The target is the hydrogenase maturation factor HypA from Betaproteobacteria, possibly one domain of it, with residues numbered in order along the chain: MHEMSLAEGVRSIVEDTARNHGASRVEAVVLEIGDLAAVEVESLRFCLDVVLKDSVADGATVSIERVPGTGWCLRCAETVAIAQRYDACPRCGGYQVQPTGGTEMRVKEMALASGEPTPEKES
The binder is a nanobody, also numbered in order from its first residue, and it begins as: QVQLVESGGGLVQVGGSLRLSCVVSGSADGIFLIGWYRQAPGKRREMVADILLGFMTIYAGSVKGRFTISRDNAKKTSYLQMNNVKPEDTGVYYCRLQSYGTYWGQGTQVTVSS

A model of the two together, with the target as the first chain:
């Protein structure tokens, strides 16, 4: 399942980041998920609830920020809105449109709790 | 040789705002972390905010929602916007950069008063 693999990758990044900062808990995680990334957000949220349980981010606020699809139209020499990869330019109808935004699948932000130091693990 | 110079510290009233700047000079390849630490009197230096890999922001929970880290690559400058400051934010703020080595600035004093 694509969303489960993405959620497992998120847990890995969150745990590594917390460890490298000496944090025992993560309070918040913000993800950027682009409209062109072919990710079902509600499925991803379910996977994250499962995967983050019993991790340093158990109970953390998880926010998903959507990023609209955009592309550079070579003919119009401007950025246009697109709903899917390979969509035609909505202004000229041409297909020379290169995605410039909306493909994100990443951890954008984390908030680390103040707390007792955890033992540092070698990676 | 990399050098970091902080500026923008000073006296600020509780609930007020202050913006710190850190200018990076010299040749620095492979920068994967730039951020801010602070040290209050009698306390250990603690992380406030980091930018990892050029995009991922990490905040201490005590400043989340009040402080914002950002950078301007063209000016080789990192910023810490401090809003709604509290007395516990008083301390010396240090810029930190990590690449092949770890580099620190000289520090800039922030004092929050009522």
């Amino acid at each position: 399942m694509h969303e489960m693999s993405l959620a497992e990758g998120v847990r890995s990044i969150v745990e590594d980041t917390a460890r490298n900062h000496g944090a025992s808990r993560v309070e918040a995680v913000v993800l950027e998920i682009g409209d062109l990334a072919a990710v079902e957000v509600e499925s991803l949220r379910f996977c994250l609830d499962v995967v983050l349980k019993d991790s340093v981010a158990d109970g953390a606020t998880v926010s998903i920020e959507r990023v609209p699809g955009t592309g550079w139209c070579l003919r119009c020499a401007e950025t246009v809105a697109i709903a899917q990869r390979y969509d035609a330019c909505p202004r000229c109808g041409g297909y020379q449109v290169q995605p410039t935004g909306g493909t994100e699948m990443r951890v954008k932000e984390m908030a680390l709790a103040s707390g007792e130091p955890t033992p540092e693990k070698e990676s | 040789q990399v050098q970091l110079v902080e500026s923008g510290g000073g006296l600020v009233q509780v609930g007020g705002s202050l913006r710190l700047s850190c200018v990076v000079s010299g040749s620095a390849d492979g920068i994967f972390l730039i951020g801010w630490y602070r040290q209050a009197p009698g306390k250990r230096r603690e992380m406030v905010a980091d930018i990892l890999l050029g995009f991922m922001t990490i905040y201490a929970g005590s400043v989340k929602g009040r402080f914002t880290i950002s950078r301007d690559n063209a000016k080789k400058t990192s910023y810490l916007q401090m809003n709604n400051v509290k007395p516990e934010d008083t301390g010396v703020y240090y810029c930190r950069l990590q690449s092949y080595g770890t580099y620190w600035g000289q520090g800039t004093q922030v004092t929050v008063s009522s």
Every structure and every effect described here was computed, not measured: each mutant was judged by how well a structure prediction model rated its interface with the target.

The first mutant, M56D + L52T, changed two residues in the nanobody's second binding loop, CDR2. In the reference, Met56 lay against the target's Ile13 and Val107, while Leu52 only grazed Thr17. The mutant scored far below the reference, which was kept. The model could not settle on a way for it to bind, so no new contacts can be read. A likely reason is that Asp56 put a negative charge where Met56 had met two greasy side chains, though L52T was not tested apart from it.

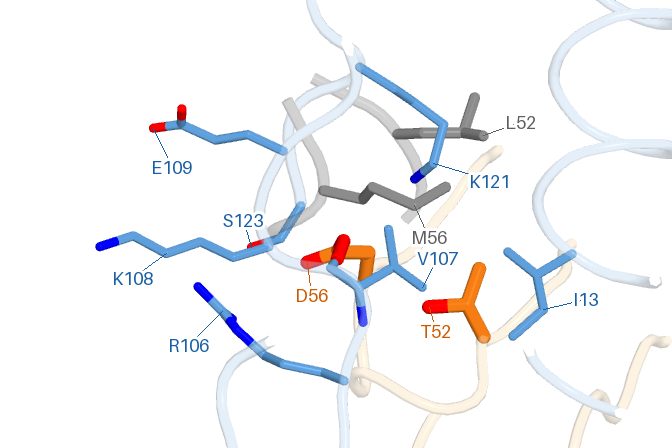
M56D and L52T, with the old side chains in gray, the new ones in orange and target residues, among them Ile13, Val107 and Lys108, in blue. The close-ups each come from a single predicted structure, whose polar contacts are dashed; the text goes by what most predictions agree on, which may be fewer bonds.

The next mutant, F55M + I58L, also altered CDR2. Phe55 had packed against the target's Arg106, and Ile58 had sat among Thr17, His21 and Leu112. By the score the mutant was greatly inferior, and the reference stayed in place. Met55 made only slight contact with Arg106 and Lys108. Leu58 kept Thr17 and His21 but exchanged Leu112 for Met110, and the binder's Met47 came away from His21. Loss of the flat aromatic ring beside Arg106 may have contributed; the pair does not show which replacement cost more.

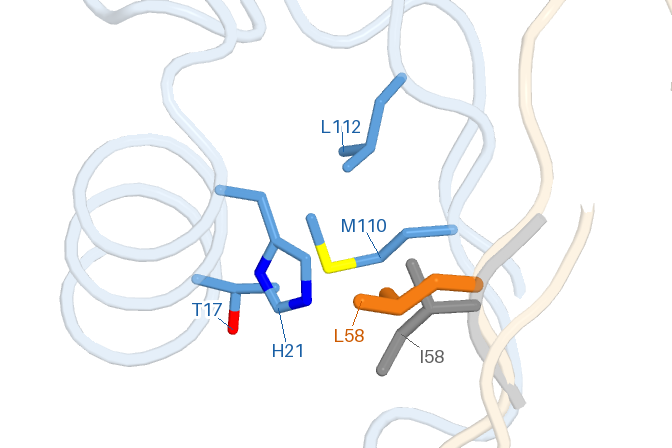
I58L, drawn with the target's Thr17, His21, Met110 and Leu112.

I58Y + Y59N came next. Ile58 had the contacts just described. Its neighbor Tyr59 rested its side chain on the target's Glu109, while its backbone hydrogen-bonded with the backbone of Met110 and Leu112. This mutant was a far poorer predicted binder, and the reference did not change. No dependable binding arrangement emerged. Tyr58 is much bulkier than isoleucine and Asn59 is small and polar, so either could have disturbed the interface, and the pair cannot separate them.

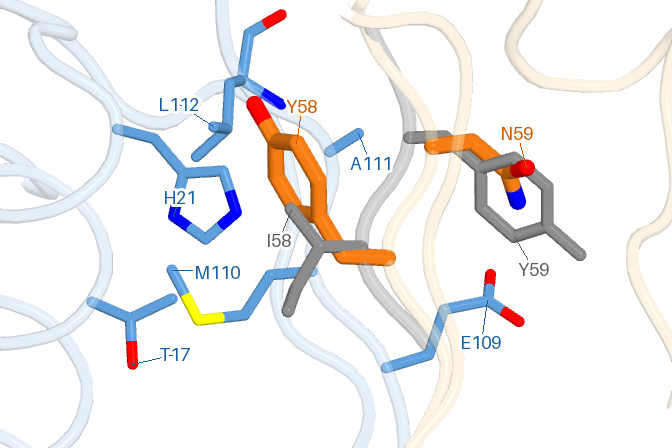
I58Y and Y59N, with the mutant laid onto the reference's pose beside the target's Thr17, His21, Glu109 and Leu112.

In I58W + Y59N, the same two positions were changed, this time with tryptophan at 58. The side chains replaced were again Ile58, against Thr17, His21 and Leu112, and Tyr59, against Glu109. The score again fell far below that of the reference, which was retained. Once more the predicted placement was too uncertain to interpret. The result is compatible with limited room at position 58, but Asn59 was present in both mutants and could account for the loss by itself.

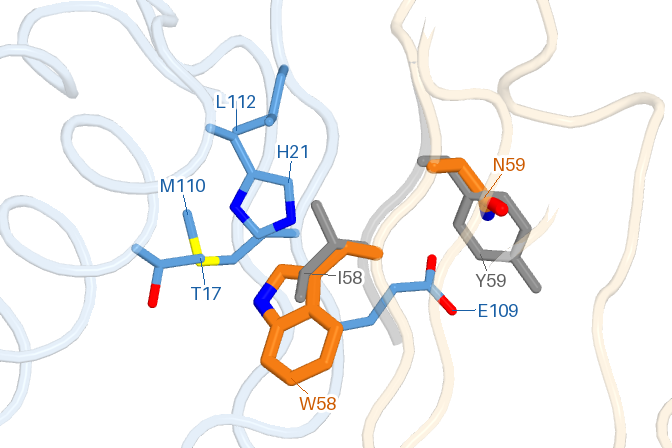
I58W and Y59N, with the mutant laid onto the reference's pose beside the target's Thr17, His21, Glu109 and Leu112.

M56N + I58Q placed amides at two CDR2 positions that had held hydrophobic side chains: Met56, on Ile13 and Val107, and Ile58, on Thr17, His21 and Leu112. The mutant was inferior by a wide margin, so the reference was kept. The model gave no reliable contacts for either new residue. Both amides are polar and would gain little from lying against valine, isoleucine or leucine, which is a probable reason for the drop, shared between them in unknown proportion.

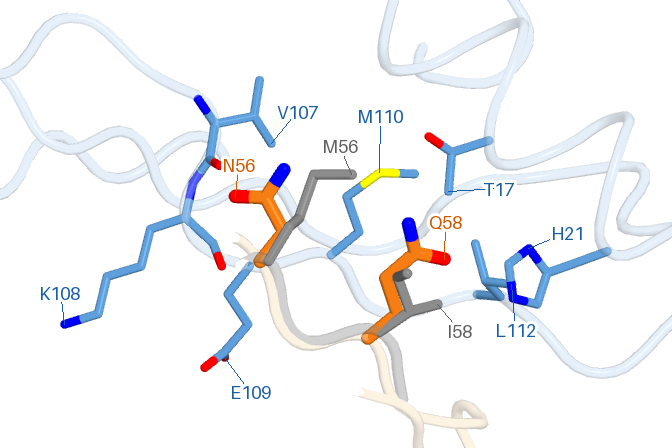
M56N and I58Q, with the mutant laid onto the reference's pose beside the target's Thr17, His21, Val107 and Leu112.

M56L was a single replacement, exchanging one hydrophobic side chain for another where Met56 touched Ile13 and Val107. It scored below the reference, by a clear but not extreme amount, and was not carried forward. Leu56 was modelled against Val107, Lys108, Glu109 and Met110, having left Ile13. That is a broader set of neighbors, so the contacts alone do not explain the lower score.

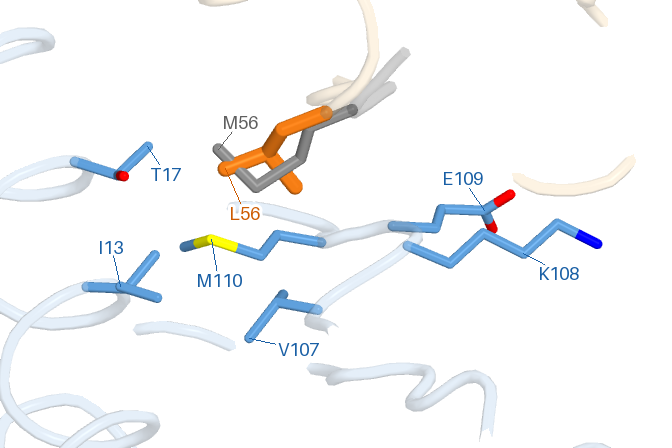
M56L, drawn with the target's Ile13, Val107, Lys108, Glu109 and Met110.

M56Y put an aromatic ring at the same position, again in place of the methionine that touched Ile13 and Val107. As a predicted binder it was much poorer, and the reference stood. The model lost its certainty about how the two proteins meet. With no other change present, the effect belongs to this replacement; tyrosine's larger, stiffer side chain may not fit where the flexible methionine did.

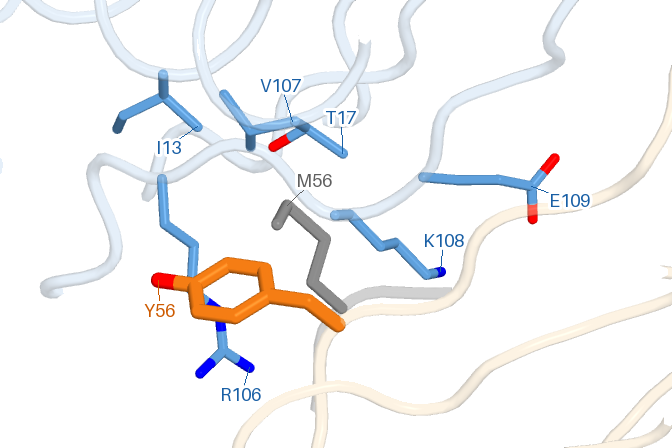
M56Y, with the mutant laid onto the reference's pose beside the target's Ile13, Val107, Lys108 and Glu109.

Y59H replaced the CDR2 tyrosine whose side chain lay on Glu109 and whose backbone bonded with Met110 and Leu112. The mutant scored far below the reference and was set aside. His59 kept both backbone partners, but its side chain no longer packed against Glu109. Histidine is smaller and more polar than tyrosine, so the lost side-chain contact is a plausible source of the penalty.

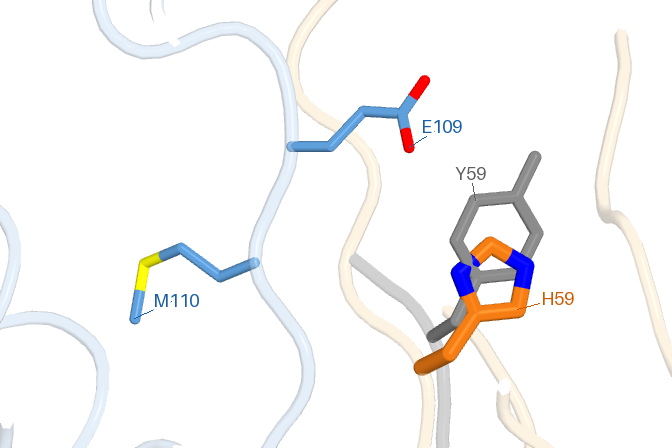
Y59H, drawn with the target's Glu109 and Met110.

F55D + M56L paired a new replacement with one already seen. Phe55 had packed against Arg106, and Met56 against Ile13 and Val107. The mutant was superior to the reference by a clear amount and became the new reference. Asp55 only skimmed Arg106 and Lys108, while Leu56 took up Val107, Lys108, Glu109 and Met110. The backbone of the binder's Gly54 gained a hydrogen bond to Arg106; Met47 lost His21 and Ile58 lost Leu112. Because M56L alone had scored lower, F55D made the difference in the presence of Leu56. An acidic residue near two basic ones is a likely reason.

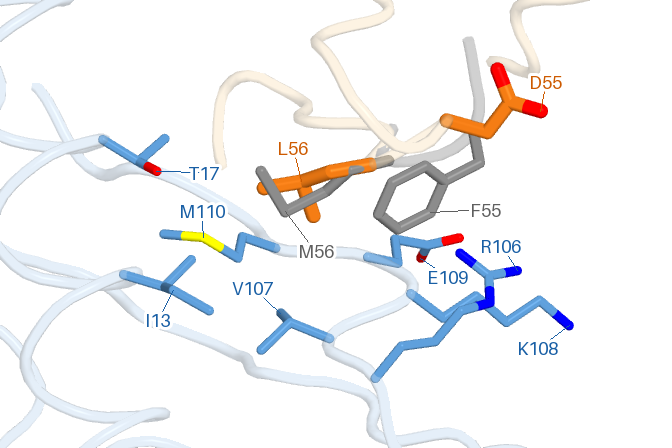
F55D and M56L, drawn with the target's Arg106, Val107, Lys108, Glu109 and Met110.

Y59F removed only the hydroxyl group from Tyr59, which still lay on Glu109 and bonded through its backbone with Met110 and Leu112. The score was essentially level, and the reference was left unchanged. Phe59 kept all of those contacts. It seems that the hydroxyl adds little here, and that the ring's contact with Glu109 and the backbone pairing are enough.

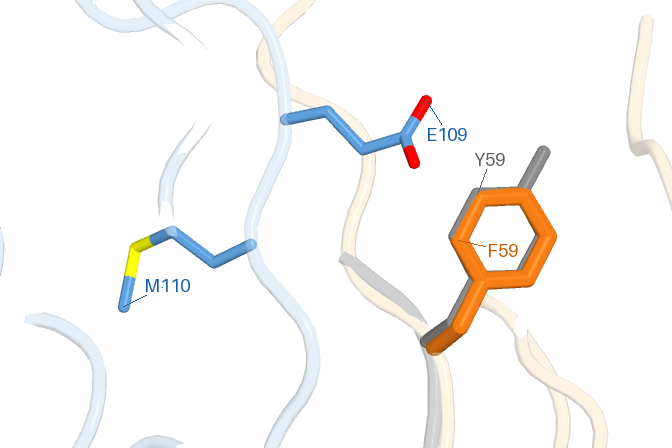
Y59F, drawn with the target's Glu109 and Met110.

D50S + L56Y + T57V changed three CDR2 residues. Asp50 had hydrogen-bonded to the target's His21, Leu56 had packed along Val107 to Met110, and the backbone of Thr57 had paired with that of Lys108 and Met110. The mutant was far inferior by the score, and the reference was kept. Its predicted placement was too doubtful to yield contacts. Tyrosine at 56 had already done badly alone in the earlier background, so its bulk may be part of the reason, but the separate effects of Ser50 and Val57 remain unknown.

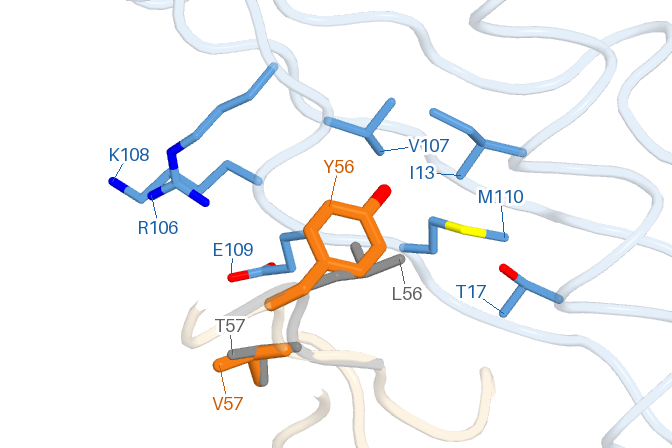
L56Y and T57V, with the mutant laid onto the reference's pose beside the target's Val107, Lys108, Glu109 and Met110.

I58V trimmed a CDR2 side chain that, in the current reference, lay against Thr17, His21 and Met110. The mutant scored clearly above the reference and replaced it. Val58 packed on Thr17 and Leu112, and the binder's Met47 regained its contact with His21. Valine is slightly smaller than isoleucine but equally nonpolar, which may let this crowded patch settle better.

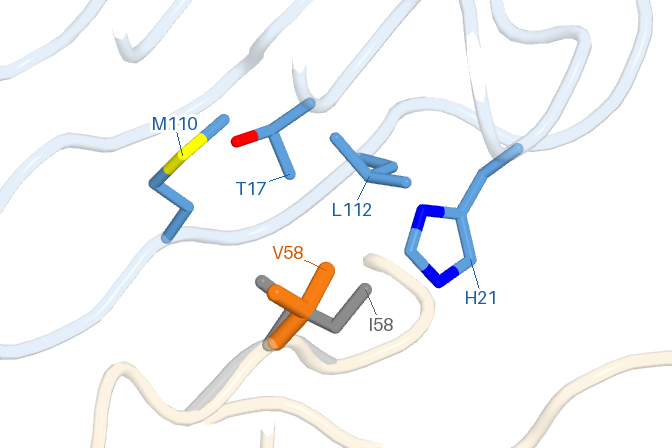
I58V, drawn with the target's Thr17, His21, Met110 and Leu112.

Q98D + S99A + Y100D altered the third binding loop, CDR3, where none of the three original residues held a lasting contact with the target. The mutant was an equally good predicted binder, neither gaining nor losing appreciably, and the reference continued. Asp98 came just within reach of the target's Ser123, while Ala99 and Asp100 stayed clear. A level score fits a stretch of loop that takes little part in binding.

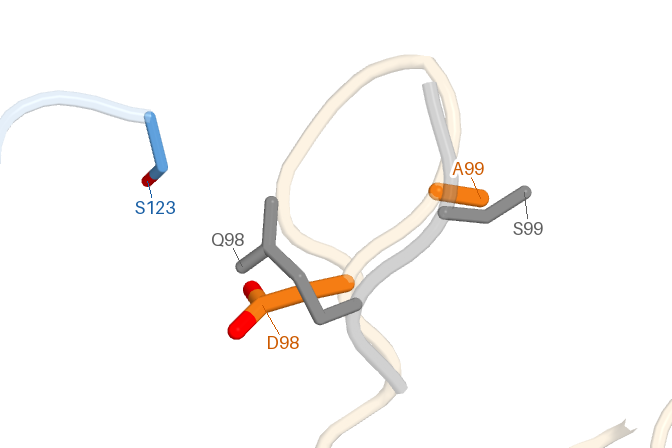
Q98D and S99A, with the old binder laid onto the new pose and the target's Ser123 shown.

T102V was another CDR3 replacement, and Thr102 had likewise held no steady contact with the target. The score barely moved, so the reference was not replaced. Val102 made no lasting contact either. Exchanging a hydroxyl for a methyl group apparently matters little at a position this far from the interface.

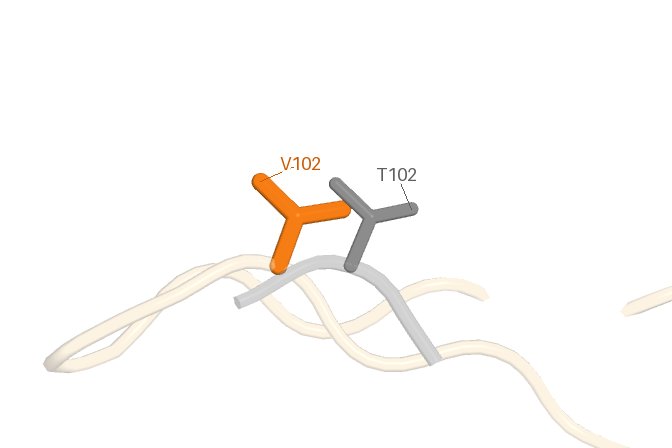
T102V, with no target residue close enough to be drawn.

L33S + G54S + Q98D spread its changes over all three binding loops. Leu33 in CDR1 and Gln98 in CDR3 had no steady target contact, while the backbone of Gly54 in CDR2 hydrogen-bonded to Arg106. This mutant was a clearly better predicted binder and became the reference. Ser33 and Asp98 still made no lasting contact, and Ser54 merely brushed Arg106. Leu56 added Thr17 to its neighbors, whereas Leu52 gave up His21 and Val58 gave up Thr17. These shifts do not explain the gain, and the credit cannot be divided among the three replacements.

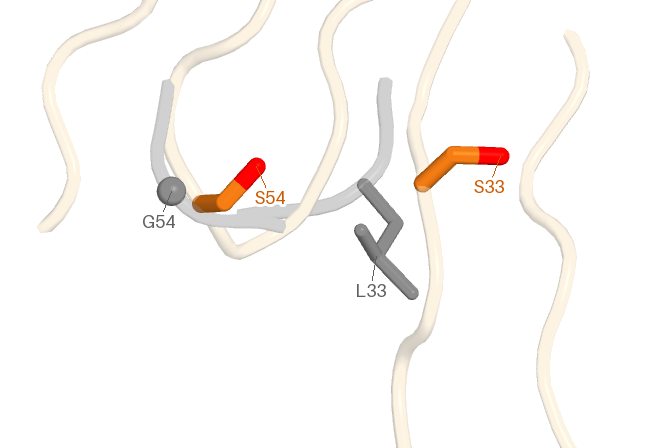
L33S and G54S, with no target residue close enough to be drawn.

L52W + S54L + Y59L returned to CDR2. Leu52 had only grazed Thr17 and His21, Ser54 had brushed Arg106, and Tyr59 had packed on Glu109 while its backbone paired with Met110 and Leu112. The mutant matched the reference closely, and the reference was retained. Trp52 packed on Thr17, Asn20 and His21, Leu54 lost touch with the target, and Leu59 kept all of Tyr59's contacts. Asp55 formed a salt bridge with Arg106, but Met47 left His21 and the side chain of Thr57 lost its hydrogen bond to the backbone of Lys108. Gains and losses may have offset one another.

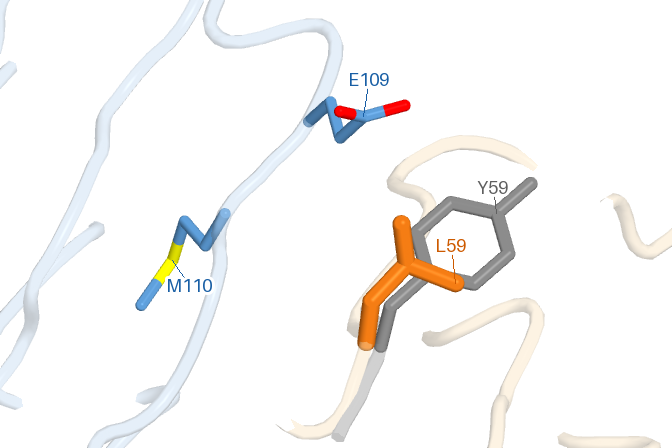
Y59L, drawn with the target's Glu109 and Met110.

The best design overall was therefore the L33S + G54S + Q98D mutant, which also carried F55D, M56L and I58V, and its predicted binding was far better than that of the starting nanobody: QVQLVESGGGLVQVGGSLRLSCVVSGSADGIFSIGWYRQAPGKRREMVADILLSDLTVYAGSVKGRFTISRDNAKKTSYLQMNNVKPEDTGVYYCRLDSYGTYWGQGTQVTVSS

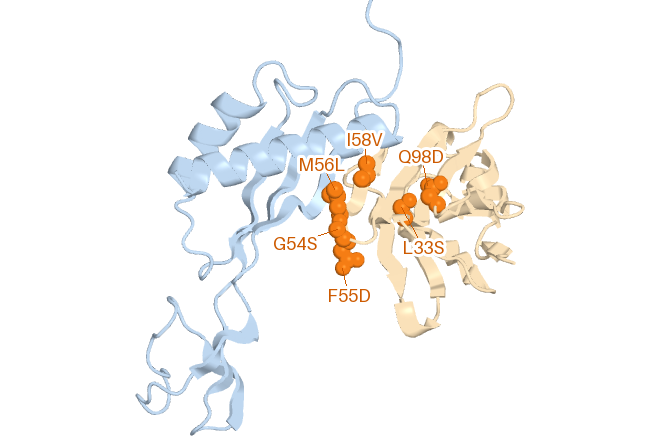
The whole complex, with the target in pale blue, the binder in pale orange and the side chains that differ from the start as orange spheres.

What this target wants, as far as the predictions show, is a CDR2 that runs along its strand from Arg106 to Leu112 and also reaches the helix residues Thr17 and His21. Backbone pairing by binder residues 57, 59 and 61 with Lys108, Met110 and Leu112 is the frame, and the side chains must leave it undisturbed.

At position 56 the predictions favor a flexible, nonpolar side chain. Leucine did well beside Asp55, though not beside Phe55; tyrosine failed alone, and aspartate and asparagine failed in pairs. At 55, aspartate suits the basic neighborhood of Arg106 and Lys108, at least when Leu56 is present. At 58, compact valine was favored over isoleucine, while leucine, glutamine, tyrosine and tryptophan appeared only in poor combinations. Position 59 needs a side chain that covers Glu109: tyrosine and phenylalanine were equivalent, leucine was tolerated in company, histidine was costly, and asparagine is suspect.

Asp50, hydrogen-bonded to His21, is best kept, as are Met47 near His21 and Leu112, and Lys64, which forms a salt bridge with Glu109 in the best design; none of these was tested alone. The CDR3 positions tried seem free to vary with little effect. The benefit of Ser33, Ser54 and Asp98 is known only for the three together. Above all, the predictions advise against polar or bulky replacements at 56, and against giving up the side-chain contact at 59.